Shaping a nanobody against a bacterial nucleotidyltransferase domain

The site on this bacterial nucleotidyltransferase domain protein posed a problem of mixed chemistry. A helix displayed aromatic and aliphatic side chains, which favor burial, right beside charged ones, which favor water, and a cluster of aspartates lay on the neighboring strands and loop. A binder had to cover the oily surface without stranding the charges around it.

The target sequence was: MSDGKFGLSEKLLKSMEDIFKLKPQVERVLIYGSRAKGNYSKGSDIDITIVAPEMNFSEYLRLYSMLEDLEIPYRLDVTKYEMLEDNIKEHIKRVGQEIYNRERS

The starting nanobody was: QVQLVESGGGPVEAGGSLRLSCAASGRTSSIRVMAWFRQAPGKEREFLSVLFWKSGLTSIADSVKGRFTMSRDPAKITVYLQMNGLKPEDTAVYYCAASPRVRHFFSRNYEEILDWGQGTQVTVSS

In silico complex, binder last:
Amino acid sequence: MSDGKFGLSEKLLKSMEDIFKLKPQVERVLIYGSRAKGNYSKGSDIDITIVAPEMNFSEYLRLYSMLEDLEIPYRLDVTKYEMLEDNIKEHIKRVGQEIYNRERS
Amino acid sequence: QVQLVESGGGPVEAGGSLRLSCAASGRTSSIRVMAWFRQAPGKEREFLSVLFWKSGLTSIADSVKGRFTMSRDPAKITVYLQMNGLKPEDTAVYYCAASPRVRHFFSRNYEEILDWGQGTQVTVSS
Repeated sequence: MSDGKFGLSEKLLKSMEDIFKLKPQVERVLIYGSRAKGNYSKGSDIDITIVAPEMNFSEYLRLYSMLEDLEIPYRLDVTKYEMLEDNIKEHIKRVGQEIYNRERS
Repeated sequence: QVQLVESGGGPVEAGGSLRLSCAASGRTSSIRVMAWFRQAPGKEREFLSVLFWKSGLTSIADSVKGRFTMSRDPAKITVYLQMNGLKPEDTAVYYCAASPRVRHFFSRNYEEILDWGQGTQVTVSS
């Protein structure tokens, strides 16, 4: 099944999950943008947000770089939820879909 | 190739303000991250702030939080560093940097792989 949820392969989603698990400060990860809404095109960006209130900025940047190392064939945009403006947080609450939860993995 | 040009540096009295600009040109569509660094005489290059181009999300180093603010003009592929309450210890060459990847910031040779501007001198007199 090459195109699993959000138009991303199960292998890629699993690889990302394995990276999230390496950072115990990561509580949740949500995908948003076109892939979450289902209106993406071939080559659409991967927009994800990391919910990690105990993670400092340096650790967030390190996590981001680890995800980039997966050689993902799409643009990867990783935000830190706690740094987002309230209107963006509300957008993610409305359209975002969880791809990782520390307590269920 | 990306070219970065800083401007807005110069002499300023303690307590004063300056606004630095960094304009990008060339293959700017590859830029994901822009950042400000500074280097004081005899010291290592110091990270100051970062802006993620797509989200507009910024972060400022603790050493200058509350005094420095990073922002952008999306129409011009230009970033700014607003510096308020300047102190003599802020005297340094200020550099703009850009990268297509966050991982480049963690490379041992980051100074060789990031795109850099020429730097602009800020001199704060007491």

Residues are numbered sequentially along each chain, not by an antibody scheme. All the structures and binding outcomes described here came from computer prediction, and none was measured.

At the outset, the binder's CDR2 lay over the target's F57, Y60, L61, Y64 and M83 and reached toward the aspartates D45, D47 and D77. CDR3 followed the target helix from L61 to D69, while R32 of CDR1 sat near the target's R75. Each variant carried one substitution and was compared with the parent, meaning the best design up to that point. Substitutions always refer to the binder.

1. The substitution R103K, in CDR3, had a neutral predicted effect. Arginine had formed a salt bridge with the target's D69 and a backbone hydrogen bond to E68, and it had leaned against S65. Lysine gave up the S65 contact but kept both polar interactions, which suggested that either positive side chain could serve here. The starting design remained the parent.

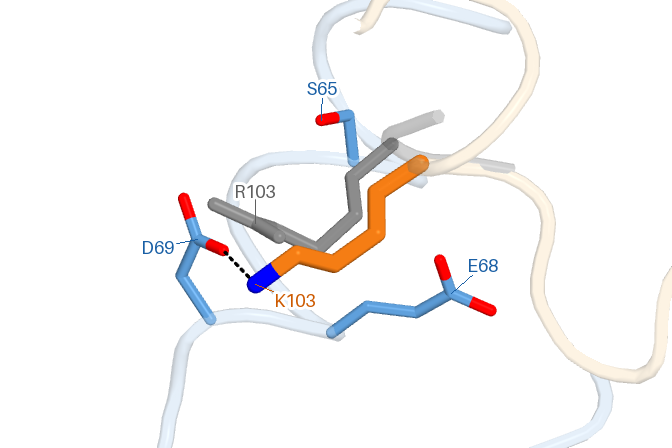
R103K beside the target's S65, E68 and D69, with the old side chain in gray, the new one in orange and target residues in blue. Dashes in these pictures mark polar contacts in a single prediction; some don't hold up in repeat predictions, and the text doesn't count them.

2. For F52L, in CDR2, the predicted effect was positive. Phenylalanine had rested on the target's F57, Y60, L61 and Y64, and leucine held on to all but F57. Elsewhere, the binder's L57 came to lie against the target's Y60, and the binder's R32 stopped pressing on the like-charged R75. A smaller, more flexible hydrophobic group may have fitted among these bulky residues more easily and let its neighbors settle. This variant became the parent.

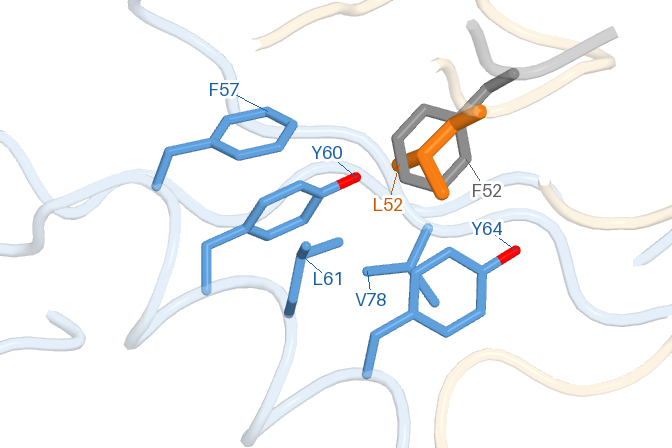
F52L among the target's F57, Y60, L61, Y64 and V78.

3. Next came T58S, also in CDR2, with a positive predicted effect. Threonine and serine alike only grazed the target's F57 and M83. The differences appeared elsewhere: the binder's R103 gained packing against the target's D69, while the binder's L57 lost its contacts with the target's F57 and Y60. These contacts did not explain the gain, though removing a branch next to the backbone could have eased the local conformation. T58S was carried forward along with F52L.

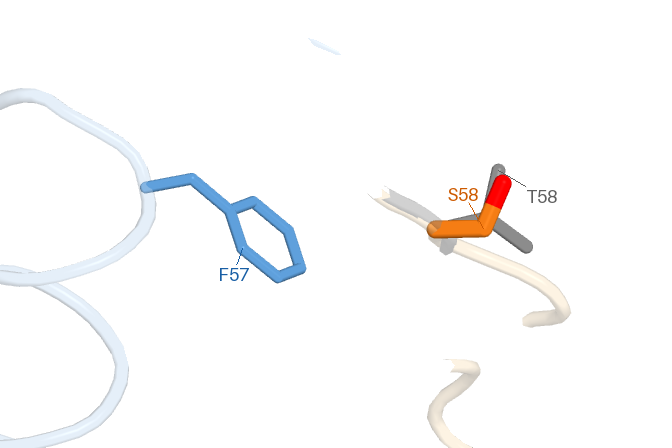
T58S near the target's F57.

4. At the same position, S58V gave a negative predicted effect. Valine, like serine, made only glancing contact with the target's F57 and M83, so its hydrophobic surface found little to bury itself against. Serine had now done better than both threonine and valine, which branch at the beta carbon. A small, unbranched, polar residue seemed to suit this peripheral spot, and the parent kept its serine.

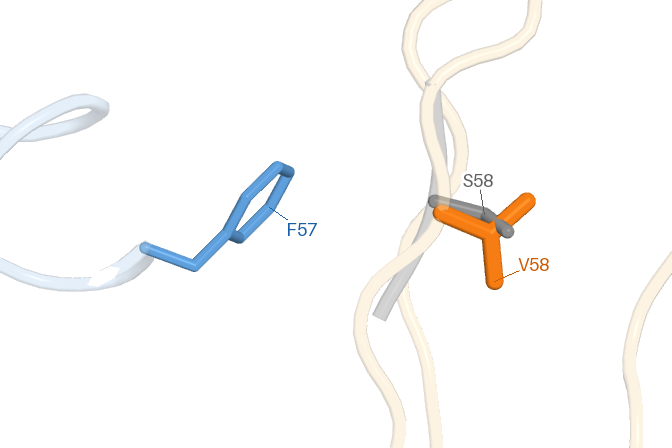
S58V near the target's F57.

5. R103K was then made in the current parent, and the predicted effect was neutral. Lysine preserved the salt bridge to the target's D69 and the backbone hydrogen bond to E68, while its packing moved from D69 to S65. In both backgrounds, then, arginine's guanidinium group appeared to offer nothing that a simple amine could not supply. Arginine stayed in place.

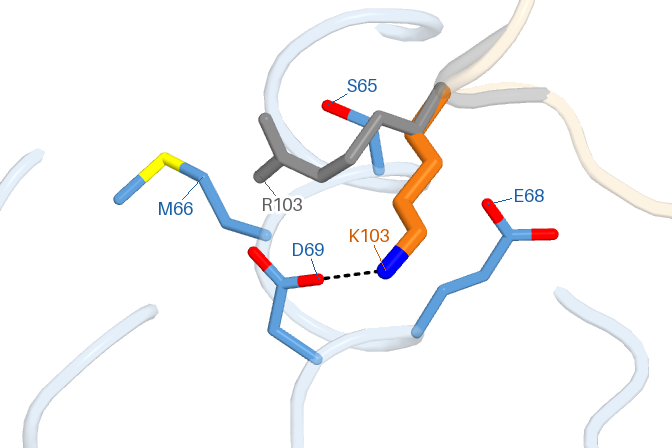
R103K with the target's S65, M66, E68 and D69.

6. With L52G, the predicted effect was strongly negative. Leucine had nestled against the target's Y60, L61 and Y64, whereas glycine, with no side chain, merely brushed D77. The nanobody shifted on the target, and its R103 no longer packed against the target's D69. Going from phenylalanine to leucine had preserved most of the hydrophobic contact, but glycine removed it, and probably loosened the loop too. The parent retained L52.

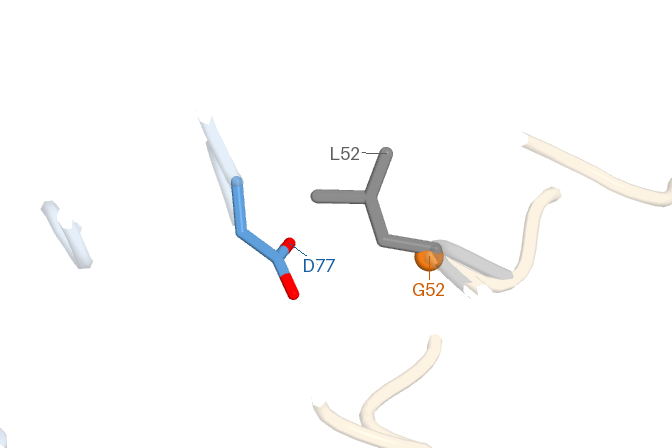
L52G and the target's D77, with the old binder laid onto the new pose.

7. V50M, at the base of CDR2, had a strongly negative predicted effect. Valine had sat against the ring of the target's F57. With methionine, the complex could not be modelled with confidence, so there were no reliable new contacts to interpret. Both residues are hydrophobic, and one possibility was that the longer chain had no room in a space that suited compact valine. The substitution was dropped.

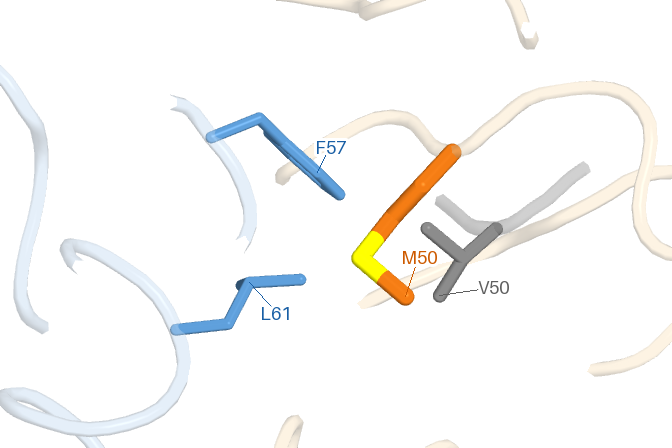
V50M beside the target's F57 and L61.

8. The predicted effect of K54H, in CDR2, was neutral. Lysine had formed salt bridges with the target's D45, D47 and D77, while histidine, shorter and mostly uncharged at neutral pH, kept only the packing against D77. The binder's R103 also lost its packing on the target's D69. In exchange, the binder's R32 left the vicinity of the target's R75 and packed on E68, and the binder's V102 met the target's S65. Those gains may have offset the losses, or the salt bridges may have been worth little once the cost of stripping water from the charges was paid. The parent kept K54.

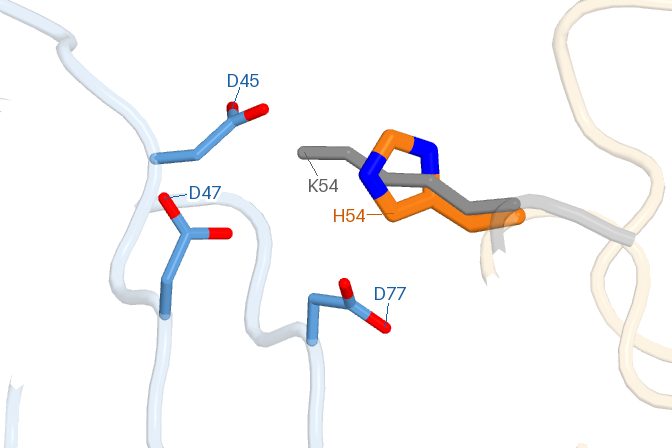
K54H at the target's D45, D47 and D77.

9. S59E, further along CDR2, produced no appreciable predicted effect. Serine had lain against the target's F57, and glutamate did the same without finding a charged partner. Its methylene groups could presumably touch the ring while the carboxylate stayed in water. The position tolerated the extra length and charge but gained nothing from them, and the parent was unchanged.

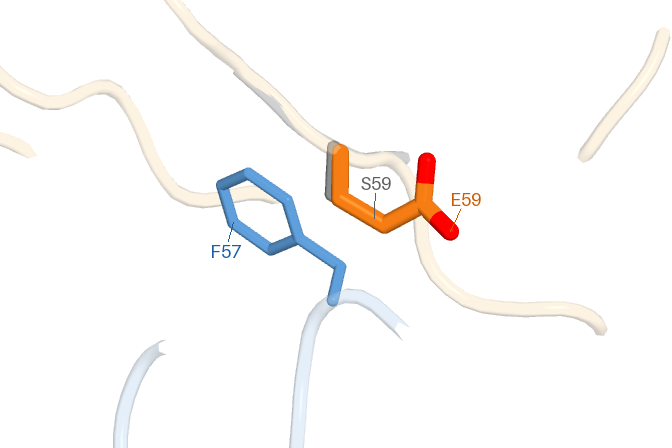
S59E next to the target's F57.

10. In CDR3, P100S had a predicted effect that was strongly negative. Proline had only skimmed the target's E68, and serine made no consistent contact at all. The larger changes were at a distance, where the binder's L57, V102 and R103 lost their packing on the target's T79, E68 and D69, respectively. This pattern suggested that position 100 helped to hold CDR3 in shape, and that serine left the loop too free. Proline was retained.

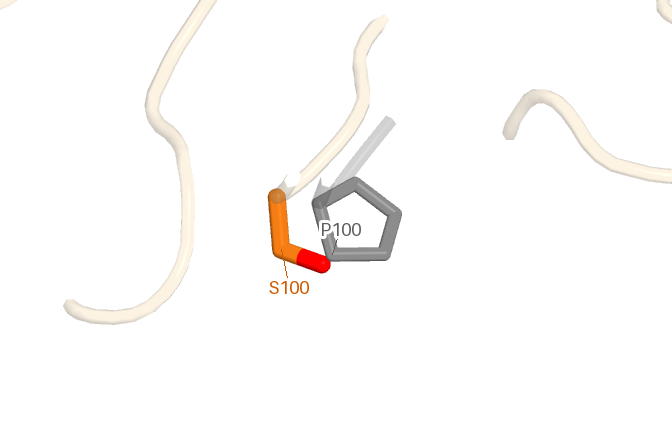
P100S, with no target residue close enough to be drawn.

11. For F106L, later in CDR3, the predicted effect was positive. Phenylalanine had covered the target's L61, R62 and S65, and leucine covered just L61 and R62. The binder's V102 took over the contact with S65, and its F105 gained one with the target's L61. The smaller side chain apparently made room for the rest of the loop to close against the helix while staying hydrophobic itself. This variant became the parent, now carrying F52L, T58S and F106L.

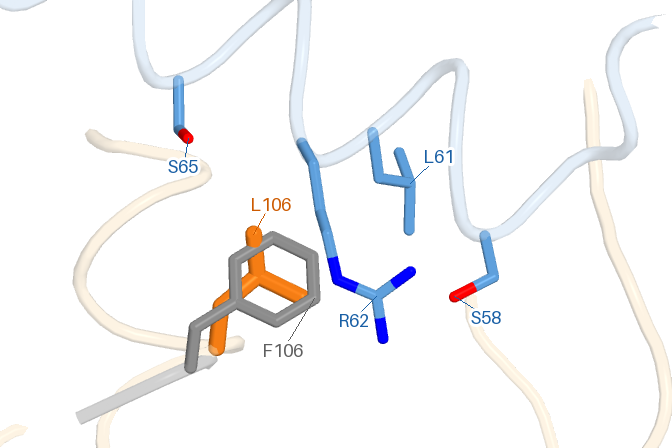
F106L against the target's S58, L61, R62 and S65.

12. Back in CDR2, L57S had a negative predicted effect. In this parent, the binder's L57 spanned the target's Y60, T79, K80 and M83, linking the helical face to the adjacent strand. Serine reached only M83, and the binder's V102 lost touch with the target's S65. A short polar side chain was probably unable to cover that broad, largely nonpolar surface, which included the hydrocarbon part of K80. Leucine stayed.

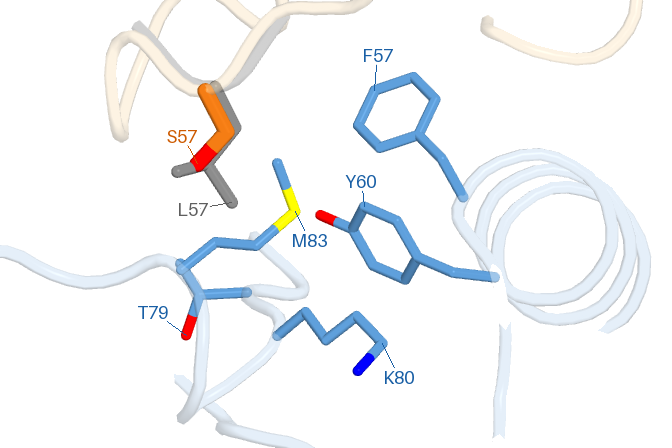
L57S with the target's F57, Y60, T79, K80 and M83.

13. When the same leucine was shortened by L57V, the predicted effect was strongly negative. Valine also kept only the target's M83, letting go of Y60, T79 and K80, and the binder's R32 lost its hydrogen bond to the backbone of the target's L76. Hydrophobicity alone was evidently not enough, and both substitutions pointed to a need for leucine's reach. The contacts did not clearly explain why valine cost more than serine. The parent again kept L57.

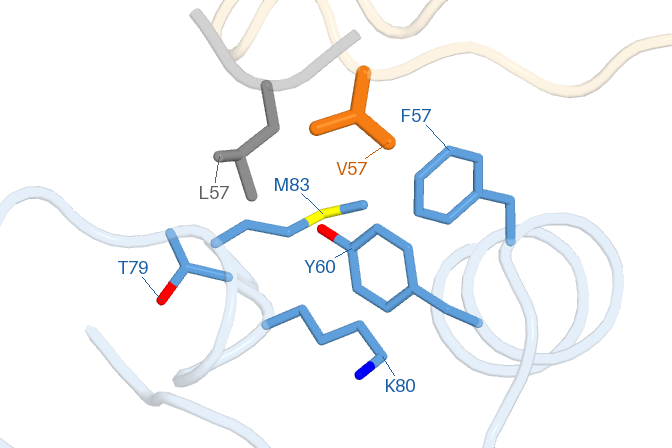
L57V with the target's F57, Y60, T79, K80 and M83.

14. L106W, in CDR3, carried a strongly negative predicted effect. Tryptophan maintained leucine's contacts with the target's L61 and R62 and extended to the target's S58. However, the binder's V102 and F105 lost the packing on S65 and L61 that had arrived with leucine, and its R32 no longer rested on the target's Y64. The large indole seemed to prop the loop away from the helix, touching more itself at its neighbors' expense. It was not adopted.

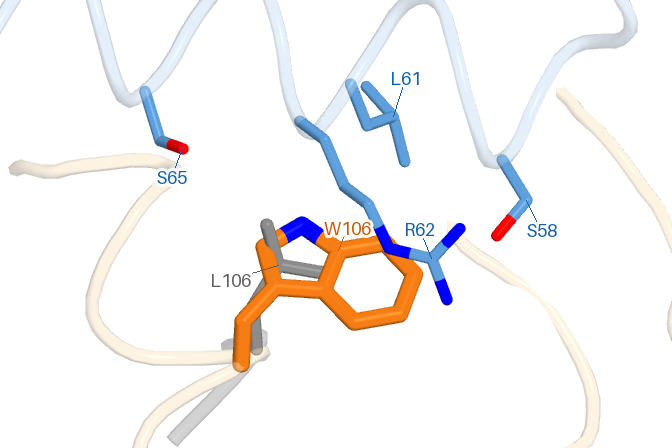
L106W against the target's S58, L61, R62 and S65.

15. The predicted effect of R101K, in CDR3, was neutral. Arginine had packed along the target's E68, and lysine made only slight contact with it. Neither formed a salt bridge there in this comparison, so the packing was probably a minor contribution. Because both residues are positive, the variant left open whether the charge itself mattered. The parent kept R101.

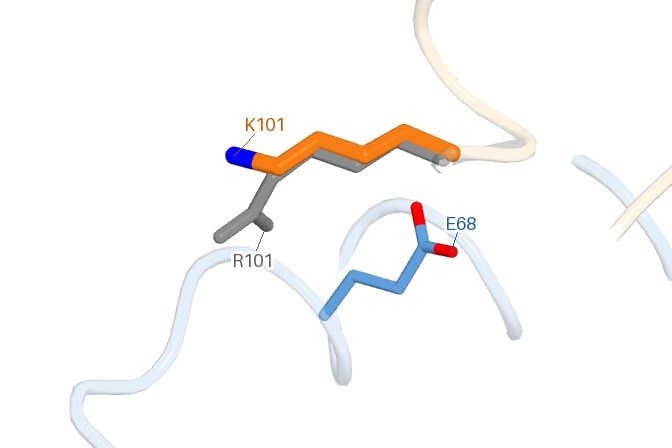
R101K near the target's E68.

16. With L106E, the predicted effect was strongly negative. Glutamate traded leucine's packing on the target's L61 and R62 for a hydrogen bond to the target's S58, and it formed no salt bridge with R62. The binder's V102 came off the target's L61 and S65, and its R32 came off Y64. New contacts did appear, with the binder's R32 forming a salt bridge to the target's D77 and the binder's L57 and H104 packing on the target's F57 and R62, respectively. They apparently could not make up for the lost nonpolar cover over L61, and leucine was retained.

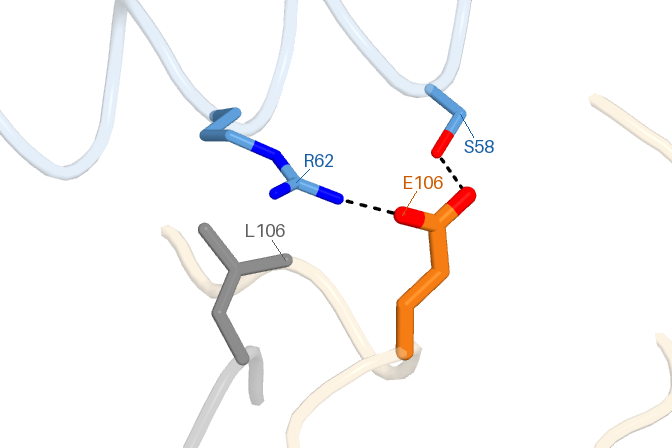
L106E with the target's S58 and R62, the old binder having been laid onto the new pose.

17. For P100T, in CDR3, the predicted effect was neutral. Threonine, like proline, only grazed the target's E68. Since serine had been so costly here, the result suggested that threonine's beta branch could restrain or fill out the loop much as proline's ring did, although the target contacts could not confirm this. The parent was unchanged.

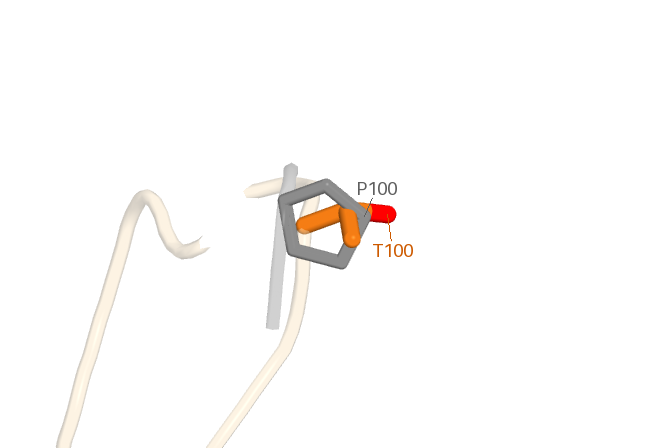
P100T, with no target residue near enough to be drawn.

The best design overall was the variant from paragraph 11, which combined F52L, T58S and F106L. Its predicted binding was far better than that of the starting nanobody, and its interface was modelled with confidence.

Its sequence was: QVQLVESGGGPVEAGGSLRLSCAASGRTSSIRVMAWFRQAPGKEREFLSVLLWKSGLSSIADSVKGRFTMSRDPAKITVYLQMNGLKPEDTAVYYCAASPRVRHFLSRNYEEILDWGQGTQVTVSS

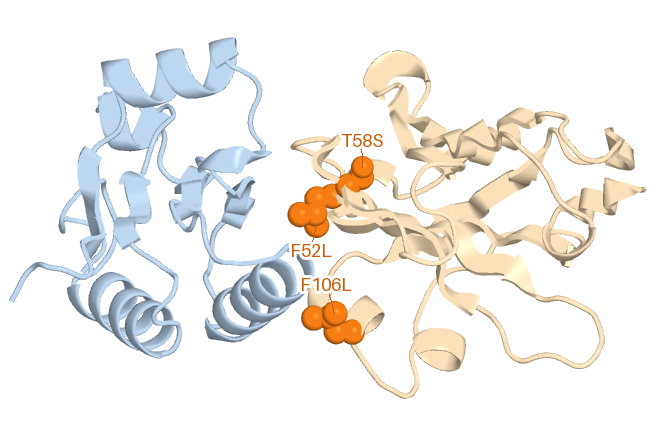
The whole final complex, with the target in pale blue, the binder in pale orange and the side chains that differ from the start as orange spheres.

Taken together, the predictions favored hydrophobic side chains of the right size at the heart of the interface. The binder's L52 lay on the target's Y60, L61 and Y64, and its L106 on L61 and R62, with leucine preferred to phenylalanine at both. The binder's L57 supplied the reach to span the target's Y60, T79, K80 and M83, and its compact V50 met the target's F57. Behind these contacts, the predictions favored a small serine at binder position 58 and proline or threonine at 100.

The polar rim appeared more forgiving. Arginine or lysine served at binder position 103, opposite the target's D69, and at 101, beside E68. Position 54 accepted lysine or histidine, and 59 accepted serine or glutamate. The binder's R32, V102 and F105 also contacted the target in the final model but were never substituted, so their preferences remained untested. What the predictions argued against was emptying position 52, shortening 57, placing methionine at 50, valine at 58 or serine at 100, and putting a very bulky or acidic side chain at 106.